Target, the YjcQ protein from Lysinibacillus: MNKETIEKRKDLRMHLLIHLYEHYFKNKDKARYLRMKTEDIIADSETELAYKYLVDKGFVKNQSTSSITTLIITVDGIDFLESHILN

Starting nanobody: QVQLQESGGGLVQAGGSLRLSCTTSGLTSSIFNLSWFRQAPGEEREFVGAILWLVPITDYADSVKGRFTISRDNAKNTFYLQMNSLKTEDTAVYYCAARSIKGLLVDREYDYWGQGTQVTVSS

The predicted pose of the binder on its target:
């Protein structure tokens, strides 16, 4: 395993978590869950692993059917991002 | 240094299709997403759709959902807007743009813009 692969995986996890953070706070009246086609997640193994990592870490909750996956950032995920982004 | 260049605009009949390209250079993991915007004369610039930089997760304005698709070719450093079932109200100058993670989280502004390409849909 080289450093470039590790850094790419870290970057991907951060991107996905930031996306869910933005979705969570985006609108005052919208559902806070992000809905995605399950096939879009499982088609790329790195994306699937990244979401799994975030779920296992407790930063994201998910529910999946064969067709739809819903995702939401947790309080722990919010706290993690805010402690690492705030200057 | 980030550079964005649109191409593929032109005249098309209503009901037709057109694909816009945005060739990119200098994008890094500090970029969060790429987007298409459009602006008709006398109107404010309008969001059309976005794609995340590191994964092909997309989002679209309600006015174009089901008709427009954003995709990307990483080997060519190019992302696309496929426009189907075009309507006269889709007539506008279309811009591609990129937003850094900082731009998203601090001021929600896009950091980099192309020069625009004209799309004209005739009835």
């Amino acid at each position: 395993m080289n450093k470039e692969t590790i850094e790419k995986r870290k970057d991907l996890r951060m991107h996905l978590l930031i996306h869910l953070y933005e979705h969570y706070f985006k609108n005052k009246d919208k559902a806070r869950y992000l809905r995605m086609k399950t096939e879009d997640i499982i088609a790329d193994s790195e994306t699937e692993l990244a979401y799994k990592y975030l779920v296992d870490k407790g930063f994201v909750k998910n529910q999946s059917t064969s067709s739809i996956t819903t995702l939401i950032i947790t309080v722990d995920g919010i706290d993690f991002l805010e402690s690492h982004i705030l200057n | 240094q980030v550079q964005l260049q649109e191409s593929g605009g032109g005249l098309v009949q209503a009901g037709g299709s057109l694909r816009l390209s945005c060739t990119t250079s200098g994008l890094t993991s500090s970029i969060f997403n790429l987007s298409w915007f459009r602006q008709a004369p006398g109107e404010e610039r309008e969001f059309v759709g976005a794609i995340l930089w590191l994964v092909p997760i997309t989002d679209y304005a309600d006015s174009v959902k089901g008709r427009f698709t954003i995709s990307r070719d990483n080997a060519k450093n190019t992302f696309y807007l496929q426009m189907n079932s075009l309507k006269t109200e889709d007539t506008a100058v279309y811009y591609c743009a990129a937003r850094s993670i900082k731009g998203l989280l601090v001021d929600r502004e896009y950091d980099y813009w192309g020069q625009g390409t004209q799309v004209t849909v005739s009835s």

The site was mostly helical. One stretch of the target supplied Lys8, Asp11, Leu12, His15, Leu16, Ile18, His19, Tyr21 and Glu22, with helical Thr47, Tyr51, Ile85 and Leu86, strand residue Met36 and loop residue Asp44 completing the surface. The nanobody, numbered sequentially along its chain, met it with all three CDR loops. Every structure and binding effect described here was computed, not measured. Each design was made from the best one so far, called the parent, and replacements always refer to the nanobody.

The first design carried p.Phe32Tyr in CDR1, where the phenylalanine had rested against target His15, Ile18 and His19. Compared with the parent, it was predicted to reduce affinity. No reliable binding arrangement emerged, so the contacts could not show why an added hydroxyl was unwelcome in this design.

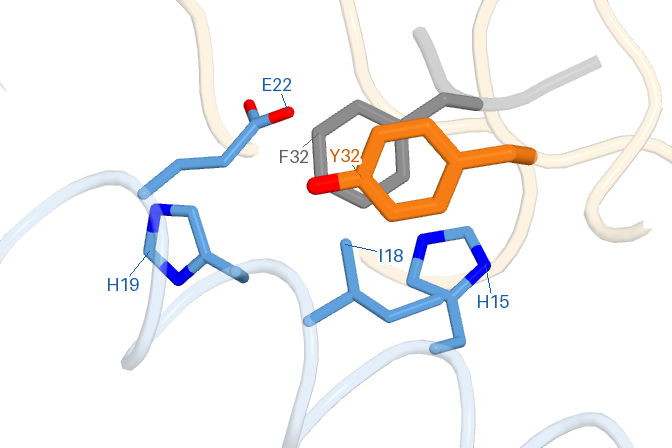
p.Phe32Tyr beside target His15, Ile18, His19 and Glu22, with the old side chain gray, the new one orange and target residues blue. Only one of the repeated predictions is pictured each time, with dashes for its possible hydrogen bonds; a bond that most other predictions lack is treated as absent in the text.

In CDR2, p.Val55Ala shortened a side chain that had leaned on target Leu16. With the parent as the baseline, it raised predicted affinity greatly, and this design became the parent. The alanine only grazed Leu12, Leu16 and Thr47, but nanobody Pro56 now met target Asp44, and nanobody Asp59 traded a salt bridge with target Lys26 for a hydrogen bond to His19. Nanobody Ile31 lost its backbone hydrogen bond to His15, and Ile57 left His19. The branched valine had probably kept the loop from settling against the target.

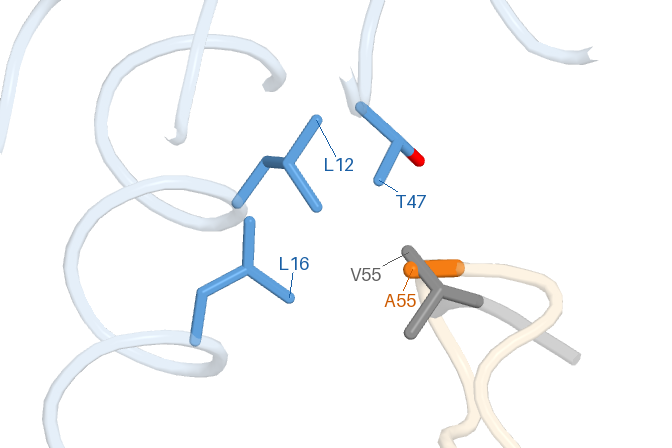
p.Val55Ala with target Leu12, Leu16 and Thr47.

The next design combined p.Leu52Tyr in CDR2 with p.Leu104Phe in CDR3. Leu52 had lain against target His19, while Leu104 had only brushed Ile18 and Glu22. The pair seemed to hurt modelled binding badly, and no dependable complex was obtained. Either aromatic ring might have crowded the interface.

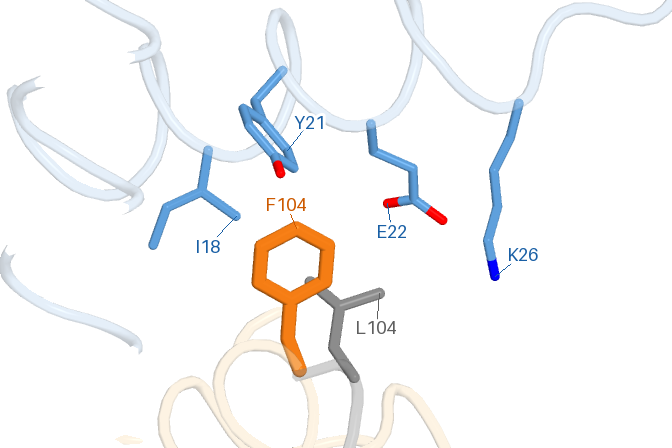
p.Leu104Phe with target Ile18, Tyr21, Glu22 and Lys26.

Two CDR3 replacements followed, p.Ile101Pro and p.Arg108Gly. Ile101 had touched target His15, and Arg108 had made no lasting contact. With both, the nanobody was predicted to grip the target better, and they were carried forward. Pro101 kept the His15 contact and Gly108 stayed clear of the target. Nanobody Leu104 gained packing against Ile18 and Ile85, while Ser29 lost a backbone hydrogen bond to His15. Proline restricts a backbone and glycine frees it, so the loop may have found a better-fitting shape, though neither replacement could be credited alone.

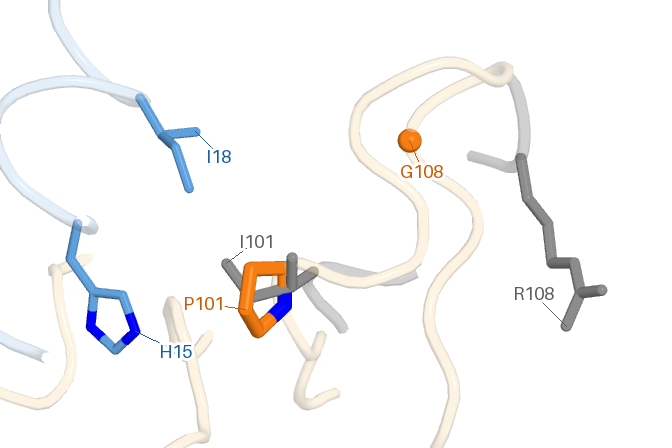
p.Ile101Pro and p.Arg108Gly with target His15 and Ile18.

In CDR2, p.Leu54Met was paired with p.Asp59Glu. Leu54 had sat against target Lys8, Asp11 and Leu12, and Asp59 had both packed against His19 and hydrogen-bonded to it. Relative to the parent, the pair was predicted to reduce affinity. Met54 kept the leucine's partners and also reached His15, while Glu59 retained the hydrogen bond but lost the packing. The longer, more flexible side chains may have fitted less snugly despite the extra reach.

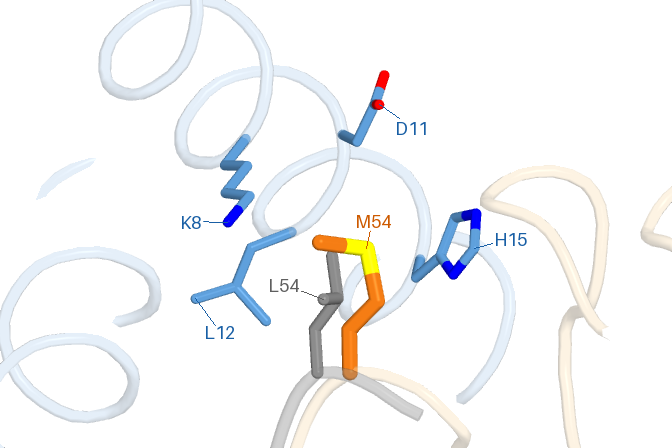
p.Leu54Met with target Lys8, Asp11, Leu12 and His15.

On its own, p.Leu104Ala trimmed a CDR3 side chain that by now contacted target Ile18, Tyr21 and Ile85. It kept predicted affinity at about the baseline, and the parent stayed. Ala104 made only glancing contact with Ile18 and Glu22, but neighbouring Leu105 picked up Ile18, which plausibly made up for the loss.

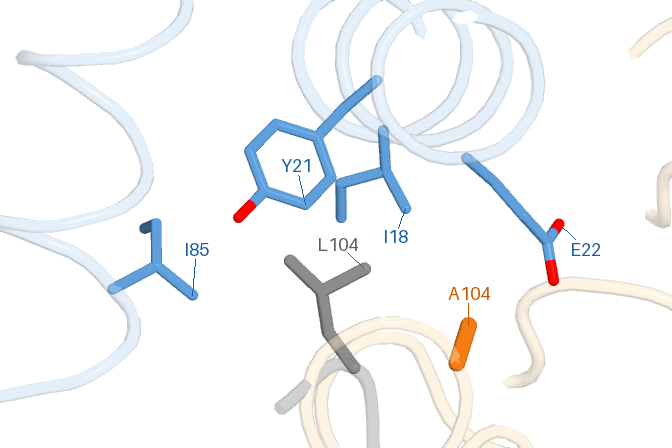
p.Leu104Ala with target Ile18, Tyr21, Glu22 and Ile85.

Also in CDR3, p.Arg99His replaced an arginine that had formed a salt bridge with target Glu22. This appeared to hurt predicted binding severely, leaving no trustworthy arrangement of the two proteins. Histidine is shorter and mostly uncharged at neutral pH, so it probably could not sustain the bridge.

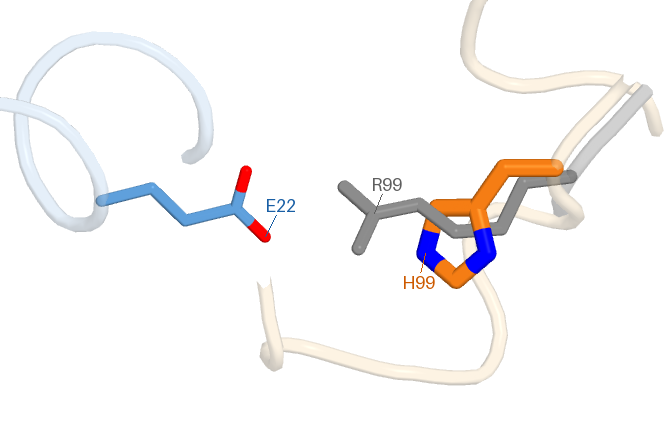
p.Arg99His with target Glu22.

Another design joined p.Ile57Tyr in CDR2 to p.Arg99Tyr in CDR3, changing the residues that had met target Met36 and Glu22, respectively. The nanobody was expected to hold the target far less well, and its position could not be established. Loss of the positive charge at 99 might have been enough, so the effect of tyrosine at 57 remained unknown.

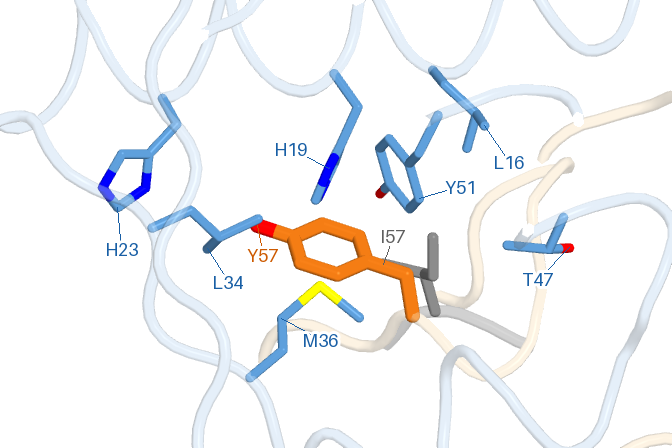
p.Ile57Tyr, laid onto the parent's pose, with target residues including His19, Met36 and Tyr51.

Next, p.Phe32Tyr was combined with p.Leu54Ala. Phe32 had contacted target His15, Ile18 and His19, and Leu54 had covered Lys8, Asp11 and Leu12. Compared with the parent, the combination was predicted to reduce affinity sharply. Tyr32 packed against His15 and Ile18 and hydrogen-bonded to the His19 backbone, but Ala54 reached only Leu12. The nanobody shifted, separating its Pro56 from target Asp44 and its Leu104 from Ile85. Removing the leucine may have taken away an anchor, although that replacement was not tested alone.

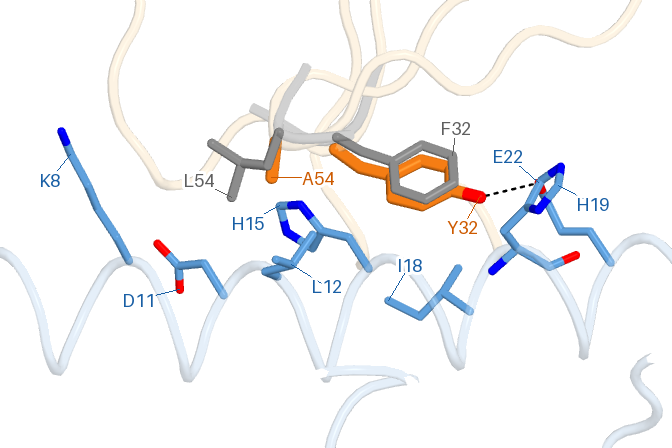
p.Phe32Tyr and p.Leu54Ala with target Lys8, Asp11, Leu12, His15, Ile18, His19 and Glu22.

The pairing of p.Phe32His with p.Asp59Thr altered two neighbours of target His19: the ring that also touched His15 and Ile18, and the aspartate that supplied a hydrogen bond. Against the parent's baseline, predicted affinity fell steeply, with no well-defined complex. A smaller, more polar ring and a shorter, uncharged side chain could each have weakened the hold around His19.

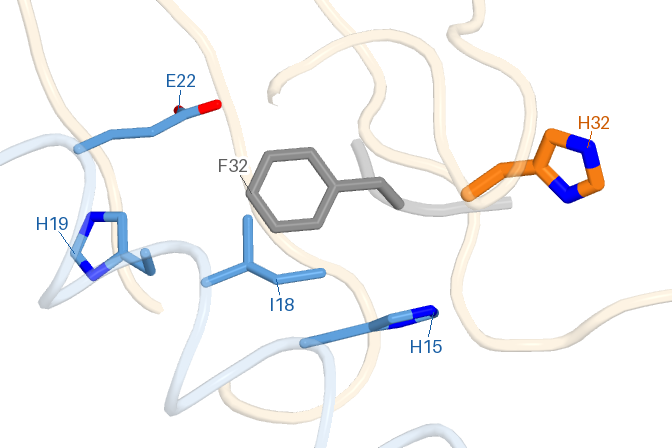
p.Phe32His, laid onto the parent's pose, with target His15, Ile18, His19 and Glu22.

Then p.Pro56Leu in CDR2 came with p.Leu105Pro in CDR3. Pro56 had rested on target Asp44, and Leu105 on Leu86. Together they seemed very damaging to computed binding, and the nanobody found no convincing placement. Removing one proline and adding another could have distorted either loop, besides sacrificing the leucine's hydrophobic contact.

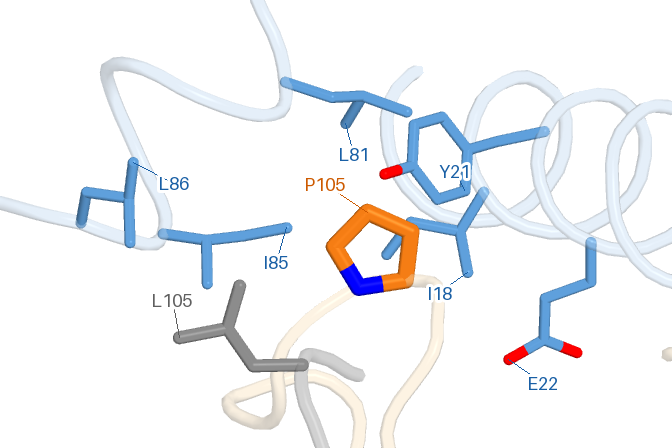
p.Leu105Pro, laid onto the parent's pose, with target residues including Ile18, Tyr21, Ile85 and Leu86.

The single replacement p.Asp59Arg reversed the charge of the CDR2 residue that had packed against and hydrogen-bonded to target His19. With it, the modelled grip was far worse and the bound arrangement uncertain. Arginine is much longer and its side chain donates hydrogen bonds, so it was probably a poor substitute for a compact acceptor beside the histidine.

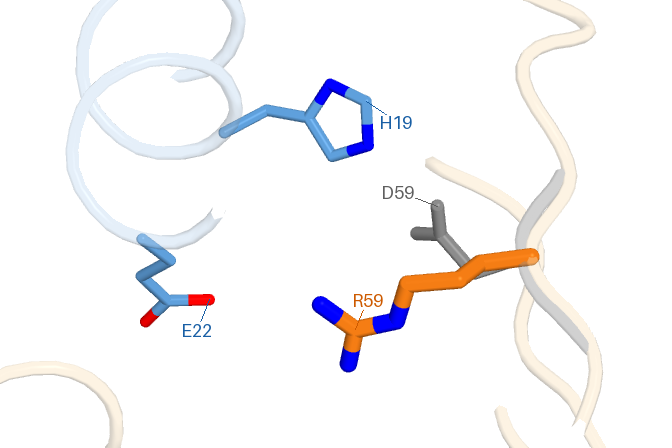
p.Asp59Arg, laid onto the parent's pose, with target His19 and Glu22.

In CDR1, p.Ser29Gly accompanied p.Ile31Glu. Ser29 had touched target Lys8 and Asp11 and hydrogen-bonded to the latter, whereas Ile31 had just skimmed His15. This design was predicted to have much lower affinity than the parent and gave no reliable complex. Losing the serine hydroxyl or bringing a negative charge near Asp11 might explain it.

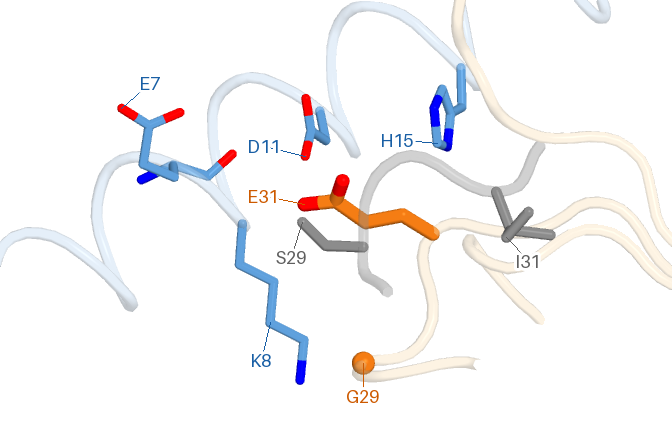
p.Ser29Gly and p.Ile31Glu, laid onto the parent's pose, with target Glu7, Lys8, Asp11 and His15.

The following design brought together p.Phe32Tyr and p.Leu104Ala. In the parent, Phe32 had lain against target His15, Ile18 and His19, and Leu104 against Ile18, Tyr21 and Ile85. The pair raised predicted affinity above the baseline, making this the new parent. Tyr32 kept the ring's contacts, added packing against Glu22, and hydrogen-bonded to both Glu22 and the His19 backbone. Ala104 grazed Ile18 and Glu22, and nanobody Leu105 again gained Ile18.

Since p.Leu104Ala alone had been about neutral on the same parent, the gain pointed to the tyrosine. Yet both earlier Tyr32 designs, which retained Leu104, had fared worse than their parents. The smaller alanine may have left room for the hydroxyl near Glu22, though those designs also differed elsewhere.

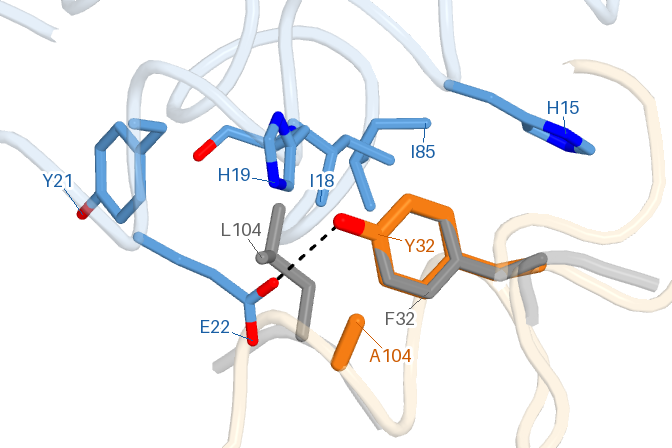
p.Phe32Tyr and p.Leu104Ala with target His15, Ile18, His19, Tyr21, Glu22 and Ile85.

At the same CDR1 position, p.Tyr32Pro removed the ring that had spanned target His15, Ile18, His19 and Glu22, along with its hydrogen bonds. It seemed to harm predicted binding greatly, and no credible bound structure resulted. Proline presumably could not cover that surface and may also have bent the loop.

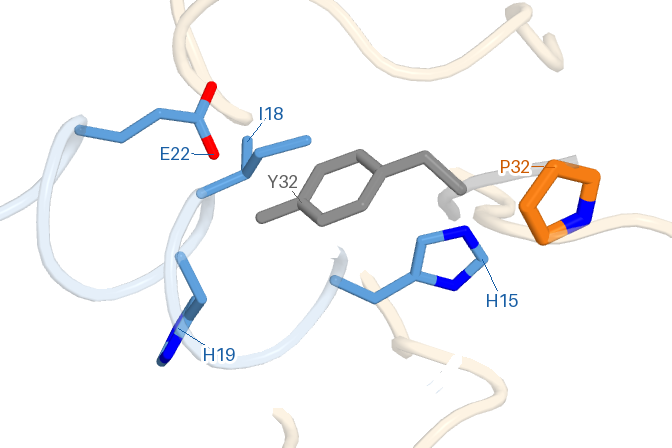
p.Tyr32Pro, laid onto the parent's pose, with target His15, Ile18, His19 and Glu22.

In CDR2, p.Ala55Leu enlarged a residue that had lightly touched target Leu12, Leu16 and Thr47. The nanobody was predicted to grip far worse and had no settled position. Taken with the earlier preference for alanine over valine, this suggested that space here was tight, however well the hydrophobic surroundings might seem to suit leucine.

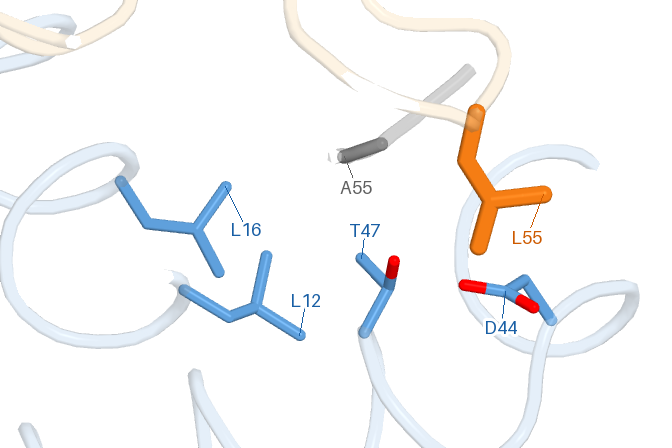
p.Ala55Leu, laid onto the parent's pose, with target Leu12, Leu16, Asp44 and Thr47.

The replacement p.Arg99His was then made in the Tyr32-containing parent, where the arginine still formed its salt bridge with target Glu22. Compared with that parent, it was predicted to reduce affinity drastically. His99 made no persistent contact with the target. The tyrosine's hydrogen bond to the same glutamate apparently could not stand in for the charge pair.

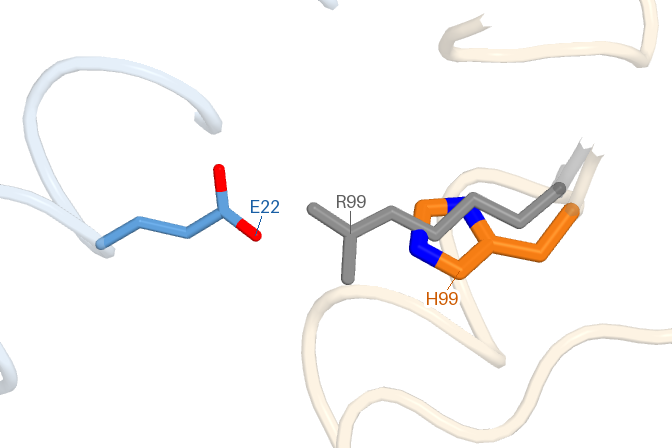
p.Arg99His with target Glu22.

A further design combined p.Ser30Ala in CDR1 with p.Leu54Pro in CDR2. Ser30 had had no regular partner, while Leu54 had packed against target Lys8, Asp11, Leu12 and His15. Predicted affinity dropped far below the baseline, and the complex was poorly defined. The proline was the likelier cause, since it removed a well-packed side chain and constrained the backbone, but the two were not separated.

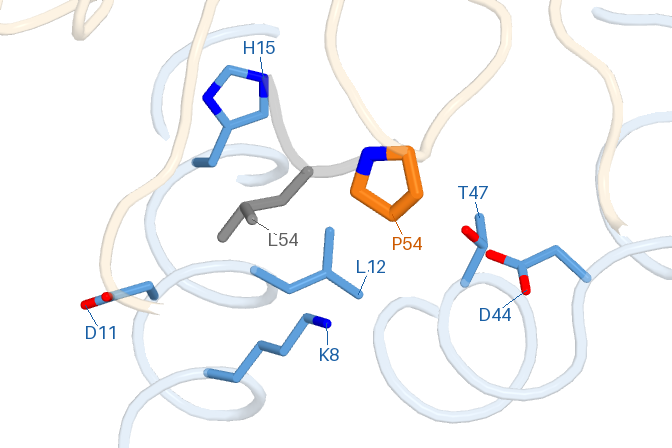
p.Leu54Pro with target Lys8, Asp11, Leu12, His15, Asp44 and Thr47.

The best design overall carried p.Phe32Tyr, p.Val55Ala, p.Ile101Pro, p.Leu104Ala and p.Arg108Gly. It was predicted to bind far better than the starting nanobody, with a confidently modelled interface.

Its sequence: QVQLQESGGGLVQAGGSLRLSCTTSGLTSSIYNLSWFRQAPGEEREFVGAILWLAPITDYADSVKGRFTISRDNAKNTFYLQMNSLKTEDTAVYYCAARSPKGALVDGEYDYWGQGTQVTVSS

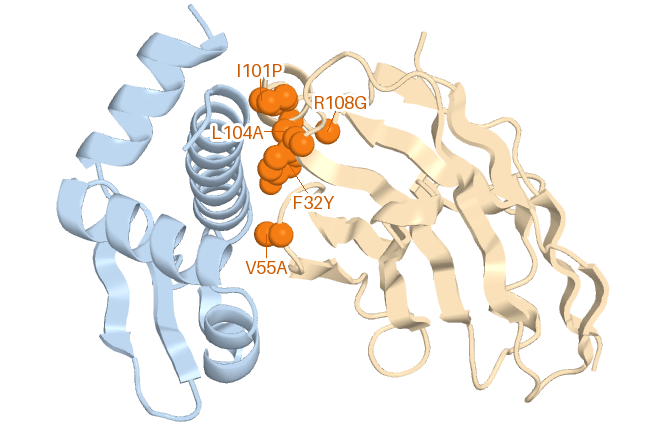
The whole final complex, with the target pale blue, the nanobody pale orange and side chains that differ from the start as orange spheres.

For this target, the predictions favored a hold centred on the helix running from Lys8 to Glu22. They called for an aromatic ring at nanobody position 32 over target His15, Ile18 and His19, with tyrosine preferred in the setting that included Ala104. They also favored arginine at 99 to pair with target Glu22, a short acidic side chain at 59 for His19, and leucine at 54 against Lys8, Asp11, Leu12 and His15. Position 55 did best when small, and Pro101 with Gly108 was favored as a pair.

The remaining packing came from nanobody Leu52 on target His19, Pro56 on Asp44, Ile57 on Met36 and Tyr51, and Leu105 on Ile18, Tyr21, Ile85 and Leu86. These looked worth keeping, although each was only ever replaced alongside another residue. The clearest things to avoid, by prediction, were bulk at 55, proline at 32, arginine at 59 and loss of the salt bridge from 99.